Side-chain chemistry of a minibinder for a Daldinia AA1-like protein

How should a small helical protein cover a surface that mixes greasy side chains, acidic groups and exposed backbone? That is the problem posed by this site on an AA1-like domain-containing protein from Daldinia, where a patch of strands is bordered by loops.

Target sequence: MHFSILAFATFVFGQEILPVDTWTLFNSSIACDLETCQYNFFTYKHNSRETSECFLKLTGTPSTRSLFVDQTCQPDAQHTLTVSWAPDQSVILCIADIHENSNAFYGFEMWEIGENRIAPNKTEYVWRAGEVPPLSTTLTRPAIASQ

Starting binder, 67 residues: HINLARMTIPELEQLLAELNAELAALEAEGDGAPDPAERKREMRLVSRAILATKAEIFRQRRREAAQ

Co-folded model of the target and the binder:
């Protein structure tokens, strides 16, 4: 029995969560130099039909696999950005609304980012903060195969 | 589905260790994976869970420090 997989799968089955909205990121630009990355994007919220902007300049490079948590967006300080860079130079963004206590996660491949590059629009489900949507088939696969 | 906000910091750290081990196992399969597209999809989902877990640990420590 794989302790971690069974424990995780059991915990997941005991709880059900539903997304609360969908958000579309558009005009997304992520560009880095040797020390600093700039993040700029717009978020369209489908429930309210409102748009916000996030611009952030954060010190840290993709090669350091830096984690930035709850960095306040400018100009729209109602939102925060959490950033995690992967070794393959891809990046995961978490956009949170601190008033709604909700967030959504967006992945960008390395060919979607860079100087003077606009990434494709990305639409994702929005979850209450702290809730993790169902993980892939890896976390829901039967754990009994080893026994 | 997991609600990270209900977990304690030691529980979140244990979950993070398990997720990191799963990601490492997926990375170690490399070119030998039976379904490379599925492996890549699984790696992306595990990486998202890792980020969510790290962020929740940071947020809980921040809240404790503010009290």
């Amino acid at each position: 029995m794989h302790f971690s997989i069974l424990a995780f799968a059991t915990f997941v089955f005991g709880q059900e969560i539903l997304p609360v909205d969908t958000w579309t990121l558009f005009n997304s630009s992520i560009a880095c130099d040797l020390e600093t990355c700039q993040y700029n994007f717009f978020t369209y919220k489908h429930n309210s039909r409102e748009t916000s902007e996030c611009f952030l300049k954060l010190t840290g490079t993709p090669s350091t696999r830096s984690l930035f948590v709850d960095q306040t967006c400018q100009p729209d300080a109602q939102h925060t950005l959490t950033v995690s860079w992967a070794p393959d130079q891809s990046v995961i963004l978490c956009i949170a609304d601190i008033h709604e206590n909700s967030n959504a996660f967006y992945g960008f491949e390395m060919w979607e980012i860079g100087e003077n590059r606009i990434a494709p629009n990305k639409t994702e489900y929005v979850w209450r903060a702290g809730e993790v949507p169902p993980l892939s088939t890896t976390l829901t696969r039967p754990a009994i195969a080893s026994q | 589905h997991i609600n990270l906000a209900r977990m304690t910091i030691p529980e979140l750290e244990q979950l993070l260790a398990e997720l990191n081990a799963e990601l490492a196992a997926l990375e170690a399969e490399g070119d030998g994976a039976p379904d490379p597209a599925e492996r890549k999809r699984e790696m992306r989902l595990v990486s998202r869970a890792i980020l969510a877990t790290k962020a929740e640990i940071f947020r809980q420590r921040r809240r404790e420090a503010a009290q």

All structures and binding changes here are computed, not measured. Each candidate is made from the template, the best design so far, and compared with it.

1. Arg48, in the binder's second helix, rests against target Phe105. Would an Arg48Glu candidate bind better or worse than the starting template? Prediction: far better, and it becomes the template. Glu48 touches both Ile92 and Phe105 on the target's strands, while the pose shifts and binder Glu42 loses its salt bridge to target Arg141. The shorter side chain may fit this patch better; no new salt bridge explains the gain.

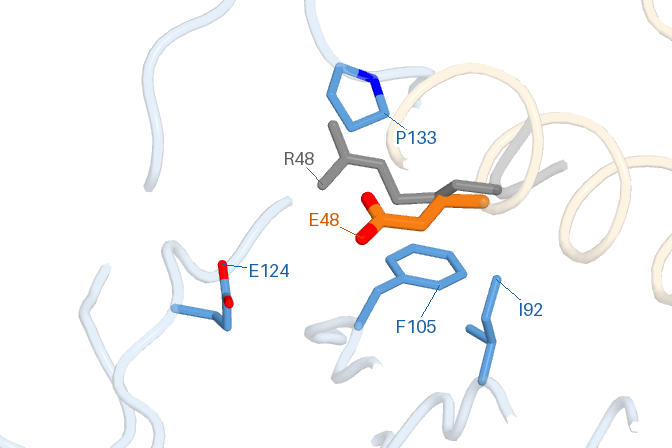
Arg48Glu near target Ile92 and Phe105, with the old side chain gray, the new one orange and target residues blue. In every panel, a dashed line is a polar contact in that particular model; the description keeps to bonds found in a majority of the models.

2. Phe58, farther along that helix, contacts target loop residue Val69. What is the impact of Phe58Val? Prediction: binding strength increases, and the replacement is carried forward. Val58 still meets Val69. In the shifted pose, binder Arg62 trades its salt bridge with target Asp70 for a hydrogen bond to the Val69 backbone, and binder Leu4 loses its packing against target Gly130. A smaller hydrophobic group may let the helix settle better against the loop.

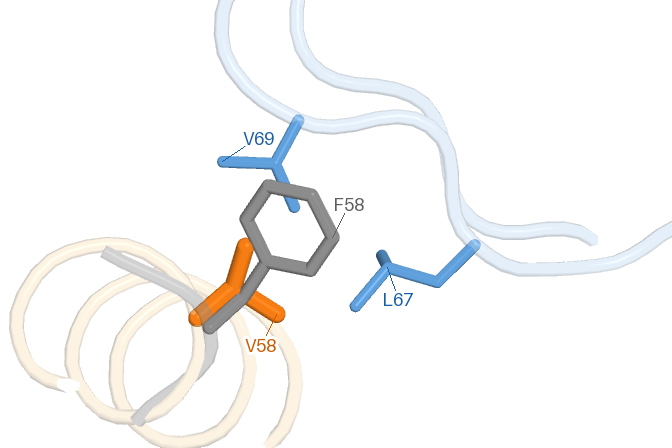
Phe58Val beside target Leu67 and Val69.

3. Binder Glu48 and its helical neighbor Leu51 both touch target Ile92 and Phe105, and Leu51 also reaches Thr82 and Ser84. Is Glu48Met/Leu51Ile a stronger or weaker binder than the template? Prediction: a far weaker one. The binder moves, Met48 loses Ile92 and Ile51 loses Thr82. Poorer coverage of the strands is a plausible cause, though neither replacement can be blamed alone.

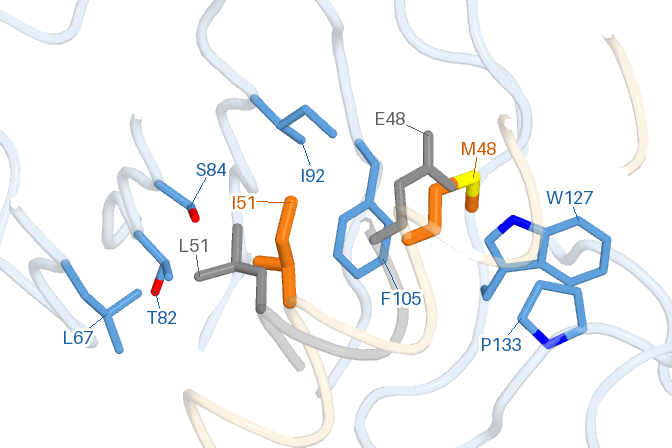
Glu48Met/Leu51Ile with target Thr82, Ser84, Ile92 and Phe105.

4. Arg59, in the binder's second helix, lies against target Val69 and forms a salt bridge with Asp70. What is Arg59Glu likely to do to binding? Prediction: diminish it greatly. The candidate cannot be placed reliably on the target, so its contacts are unknown. Reversing the charge probably turns attraction to Asp70 into repulsion.

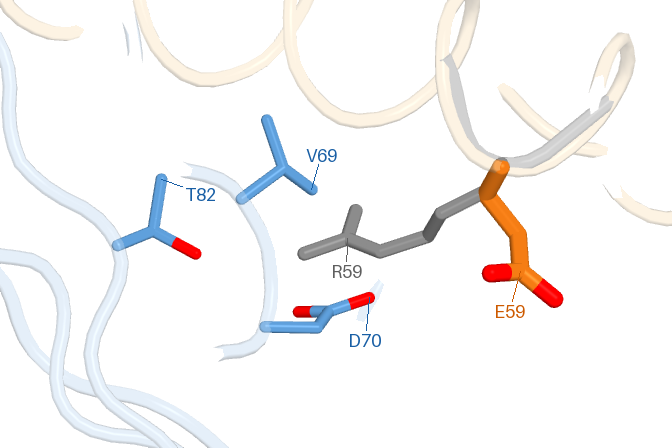
Arg59Glu laid onto the template's pose, near target Val69 and Asp70.

5. Asn3, in the binder's opening loop, grazes target Gly130, while Arg44 in its second helix pairs with target Glu124. Does Asn3Ser/Arg44Leu bind better or worse? Prediction: worse. Ser3 keeps the glancing contact, and Leu44 meets target Ile92 in an altered pose. The hydrophobic contact may not repay the lost salt bridge, although both replacements could contribute.

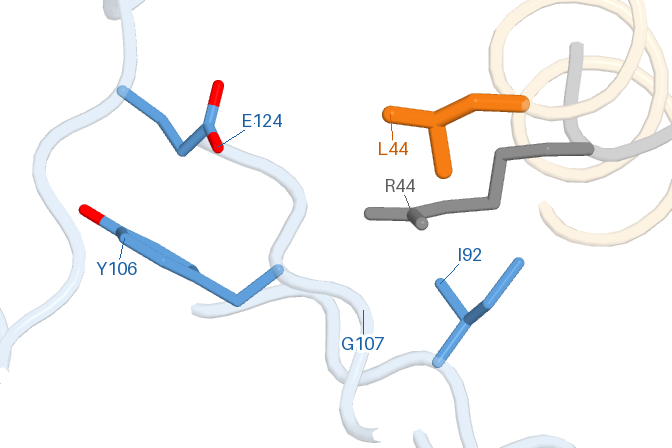
Arg44Leu near target Ile92 and Glu124.

6. Glu18, in the binder's first helix, has no lasting contact with the target. How does Glu18Leu affect binding strength? Prediction: it is essentially unaffected, and the template stays. Leu18 reaches target Ile5, but this contact outside the main site appears to add little.

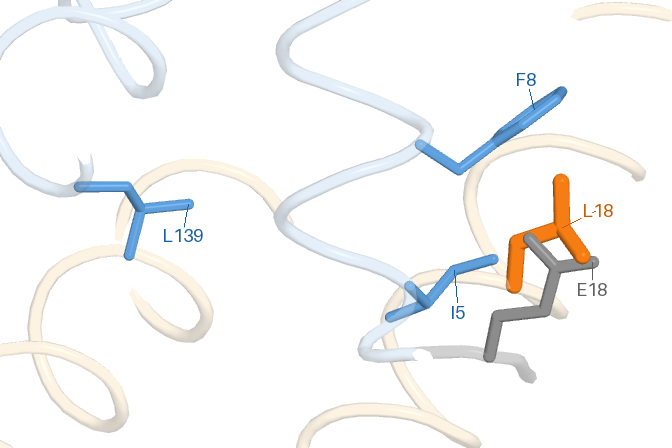
Glu18Leu with target Ile5, Phe8 and Leu139.

7. Binder Arg44 still forms its salt bridge with target Glu124. Which describes Arg44Ile, stronger or weaker? Prediction: weaker. The pose changes and Ile44 finds no steady partner. Both hydrophobic replacements at this position remove the charge pair, which suggests that the positive charge is useful.

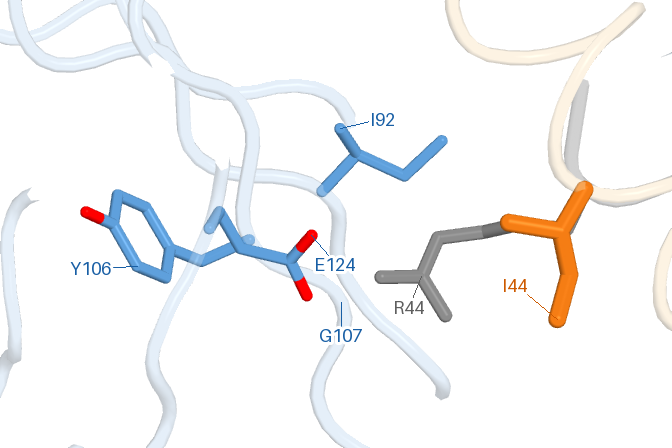
Arg44Ile near target Ile92, Gly107 and Glu124.

8. Ala5, in the binder's opening loop, makes no steady contact, and Ala49 in its second helix only brushes target Val132 and Leu135. What should Ala5Leu/Ala49Lys do to binding? Prediction: likely enhance it, and both replacements enter the template. Leu5 lies against target Ala129 and Gly130. Lys49 runs along Val132 and Leu135 and hydrogen-bonds to the target backbone at Pro133. As the pose adjusts, binder Leu4 regains its packing on Gly130, and binder Arg44 switches from target Glu124 to Glu109. Fuller coverage of this target loop may explain the gain, but this candidate cannot apportion the credit.

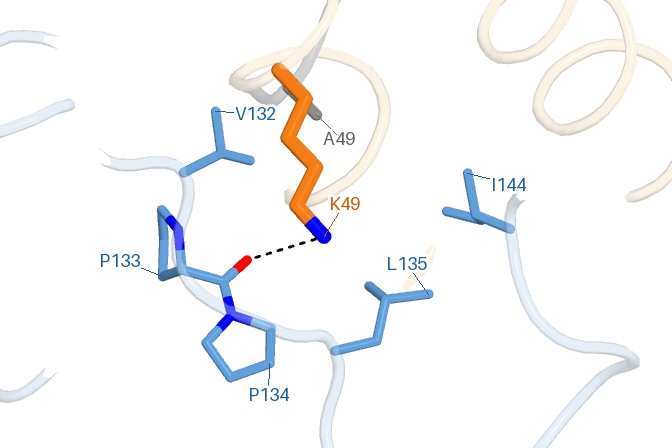
Ala49Lys beside target Val132, Pro133 and Leu135.

9. Glu22, in the template's first helix, has no persistent target partner. Would Glu22Asn bind better or worse? Prediction: about the same, so it is not kept. Asn22 skims target Leu135 and binder Arg59 picks up contact with target Val69, apparently too little to matter.

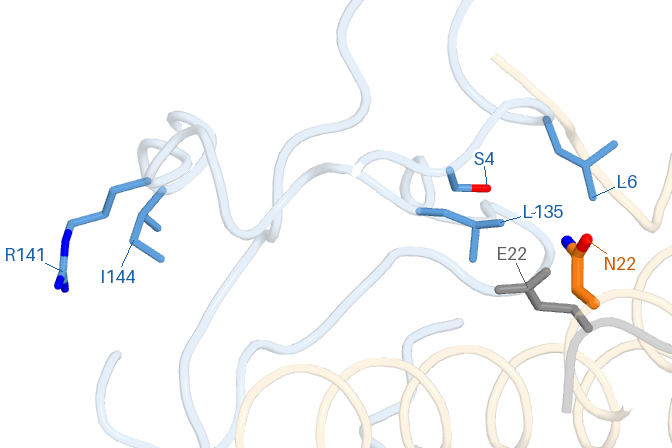
Glu22Asn near target Leu135 and Arg141.

10. In the binder's second helix, Leu45 touches target Leu135 and Arg59 pairs with target Asp70. What is the impact of Leu45Met/Arg59Val? Prediction: binding strength decreases. Met45 preserves the Leu135 contact, but Val59 scarcely reaches target Val69 and Asp70, and binder Arg44 loses its bridge to target Glu109. Lost charge pairing is the likelier cause, consistent with Arg59Glu, though Met45 may contribute.

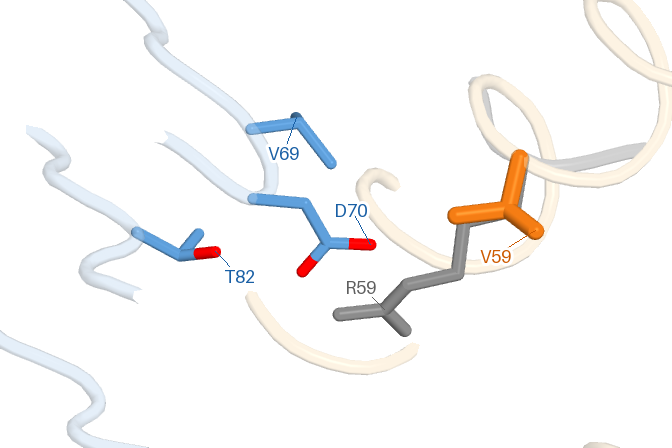
Arg59Val with target Val69 and Asp70.

11. Binder Asn3 lightly touches target loop residues Gly130 and Glu131. Is Asn3Asp a stronger binder or a weaker one? Prediction: neither, and the template stands. Asp3 grazes only Gly130, so the added charge probably sits too far out to matter much.

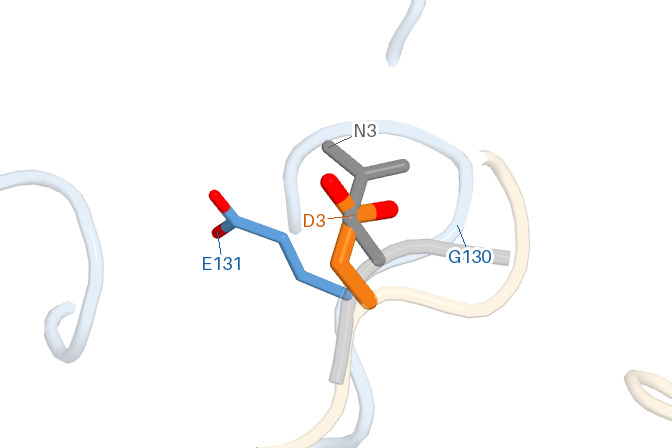
Asn3Asp beside target Gly130 and Glu131.

12. Glu29, in the binder's first helix, does not steadily engage the target. What is Glu29Asp likely to do? Prediction: little or nothing, leaving the template unchanged. Asp29 keeps the charge and also lacks a partner, so the interface presumably feels no difference.

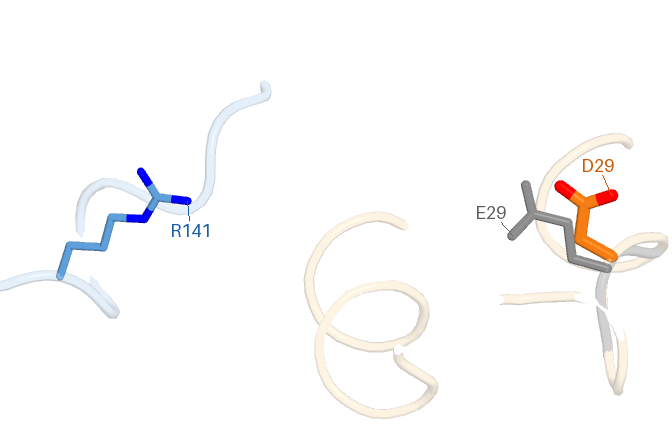
Glu29Asp with target Arg141.

13. Glu38, early in the template's second helix, has no stable target contact. Does Glu38Arg bind better or worse? Prediction: about the same, and it is not adopted. Arg38 is equally unengaged, which may be why this position tolerates a charge reversal.

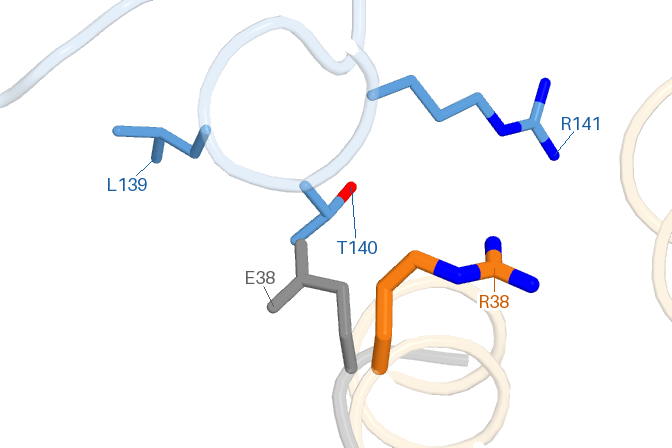
Glu38Arg near target Leu139, Thr140 and Arg141.

14. Binder loop residue Leu4 contacts target Gly130 and Val132, with a backbone hydrogen bond to Gly130. Arg62, late in the second helix, touches target Val69 and bonds to its backbone. How does Leu4Ile/Arg62Pro affect binding strength? Prediction: it decreases. Ile4 preserves the loop contacts, whereas Pro62 loses hold of Val69, even as binder Arg59 gains contact there. Proline cannot donate the hydrogen bond and tends to disrupt helices, making it the more probable cause, though it is not tested alone.

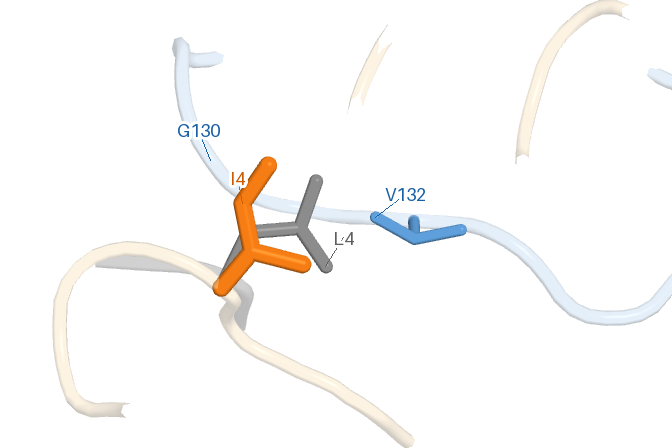
Leu4Ile beside target Gly130 and Val132.

15. Binder Asn3 skims target Gly130 and Glu131, while binder Glu22 has no regular partner. Is Asn3Leu/Glu22Arg stronger or weaker than the template? Prediction: weaker. Leu3 now rests on Glu131, and Arg22 remains unengaged. A greasy group beside a carboxylate may be unfavorable, but the contacts do not clearly explain the loss.

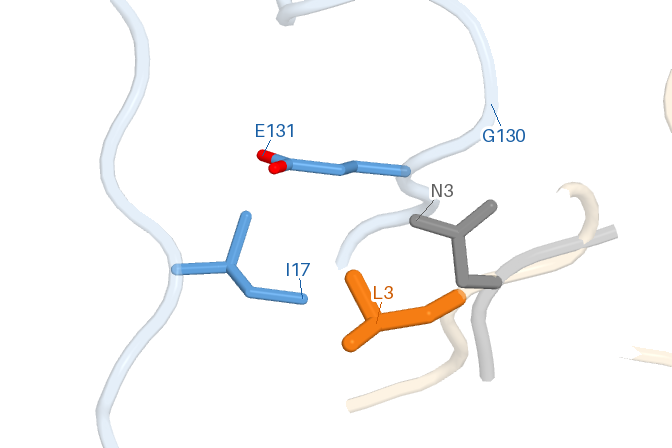
Asn3Leu with target Ile17, Gly130 and Glu131.

16. With Glu22 of the binder's first helix making no steady contact, what should Glu22Tyr do to binding? Prediction: likely nothing, so the template is retained. The ring finds no lasting partner either. Together with Glu22Asn, this suggests a tolerant position.

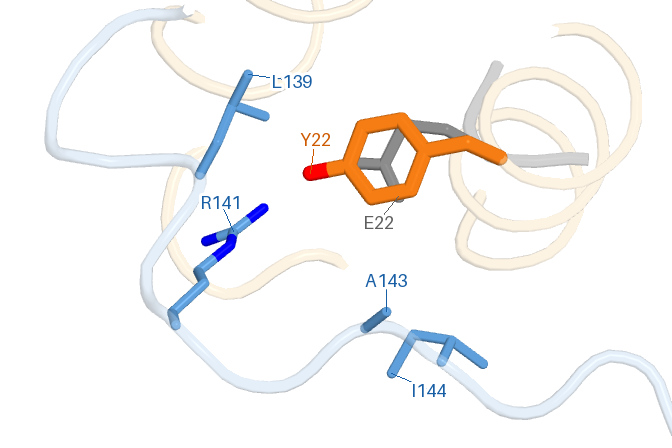
Glu22Tyr near target Leu139, Arg141 and Ile144.

17. Binder Lys49 lies along target Val132 and Leu135 and bonds to the Pro133 backbone. Would Lys49Gly bind better or worse? Prediction: about the same, and Lys49 stays. Gly49 gives up those contacts, while binder Arg59 gains contact with target Val69. The lysine's interactions therefore seem dispensable, which points to Leu5 as the likelier source of the predicted gain from Ala5Leu/Ala49Lys.

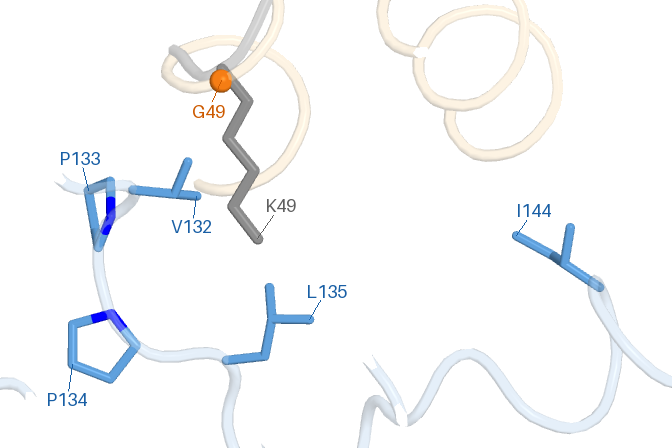
Lys49Gly beside target Val132, Pro133 and Leu135.

The best design overall is candidate 8, which carries Ala5Leu/Arg48Glu/Ala49Lys/Phe58Val and is predicted to bind far better than the start, with a confidently modelled interface.

Final sequence: HINLLRMTIPELEQLLAELNAELAALEAEGDGAPDPAERKREMRLVSEKILATKAEIVRQRRREAAQ

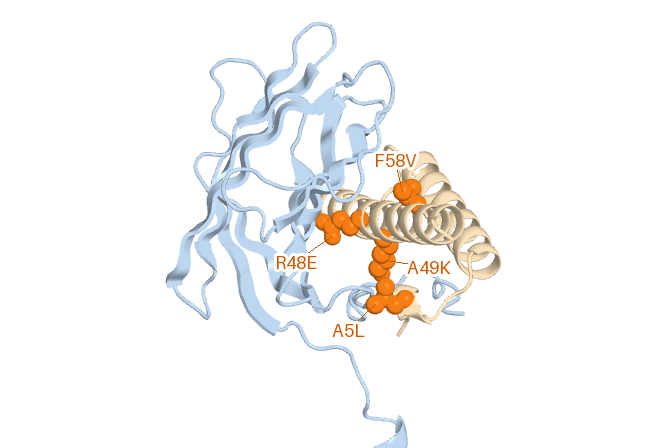
The final complex, with the target pale blue, the binder pale orange and side chains that differ from the start as orange spheres.

What does this target want from a binder? The predictions favor a second helix that covers target Ile92 and Phe105, with glutamate rather than arginine at binder position 48, supported by Leu51 and Ala52. Against target Val69, they prefer a compact valine to phenylalanine at position 58. Around this core they favor arginines: at 59 for target Asp70, at 44 for target Glu109 or Glu124, and probably at 62 for the Val69 backbone. The binder's opening loop holds target Val132 and Gly130 through backbone hydrogen bonds from Ile2 and Leu4, and appears to benefit from a hydrophobic leucine at position 5.

The predictions disfavor an acid at binder position 59 and hydrophobic replacements at 44. On the weaker evidence of paired replacements, they also disfavor Glu48Met/Leu51Ile, Asn3Leu/Glu22Arg, valine at 59 and proline at 62. The single replacements tried at binder positions 3, 18, 22, 29, 38 and 49 leave predicted binding about the same.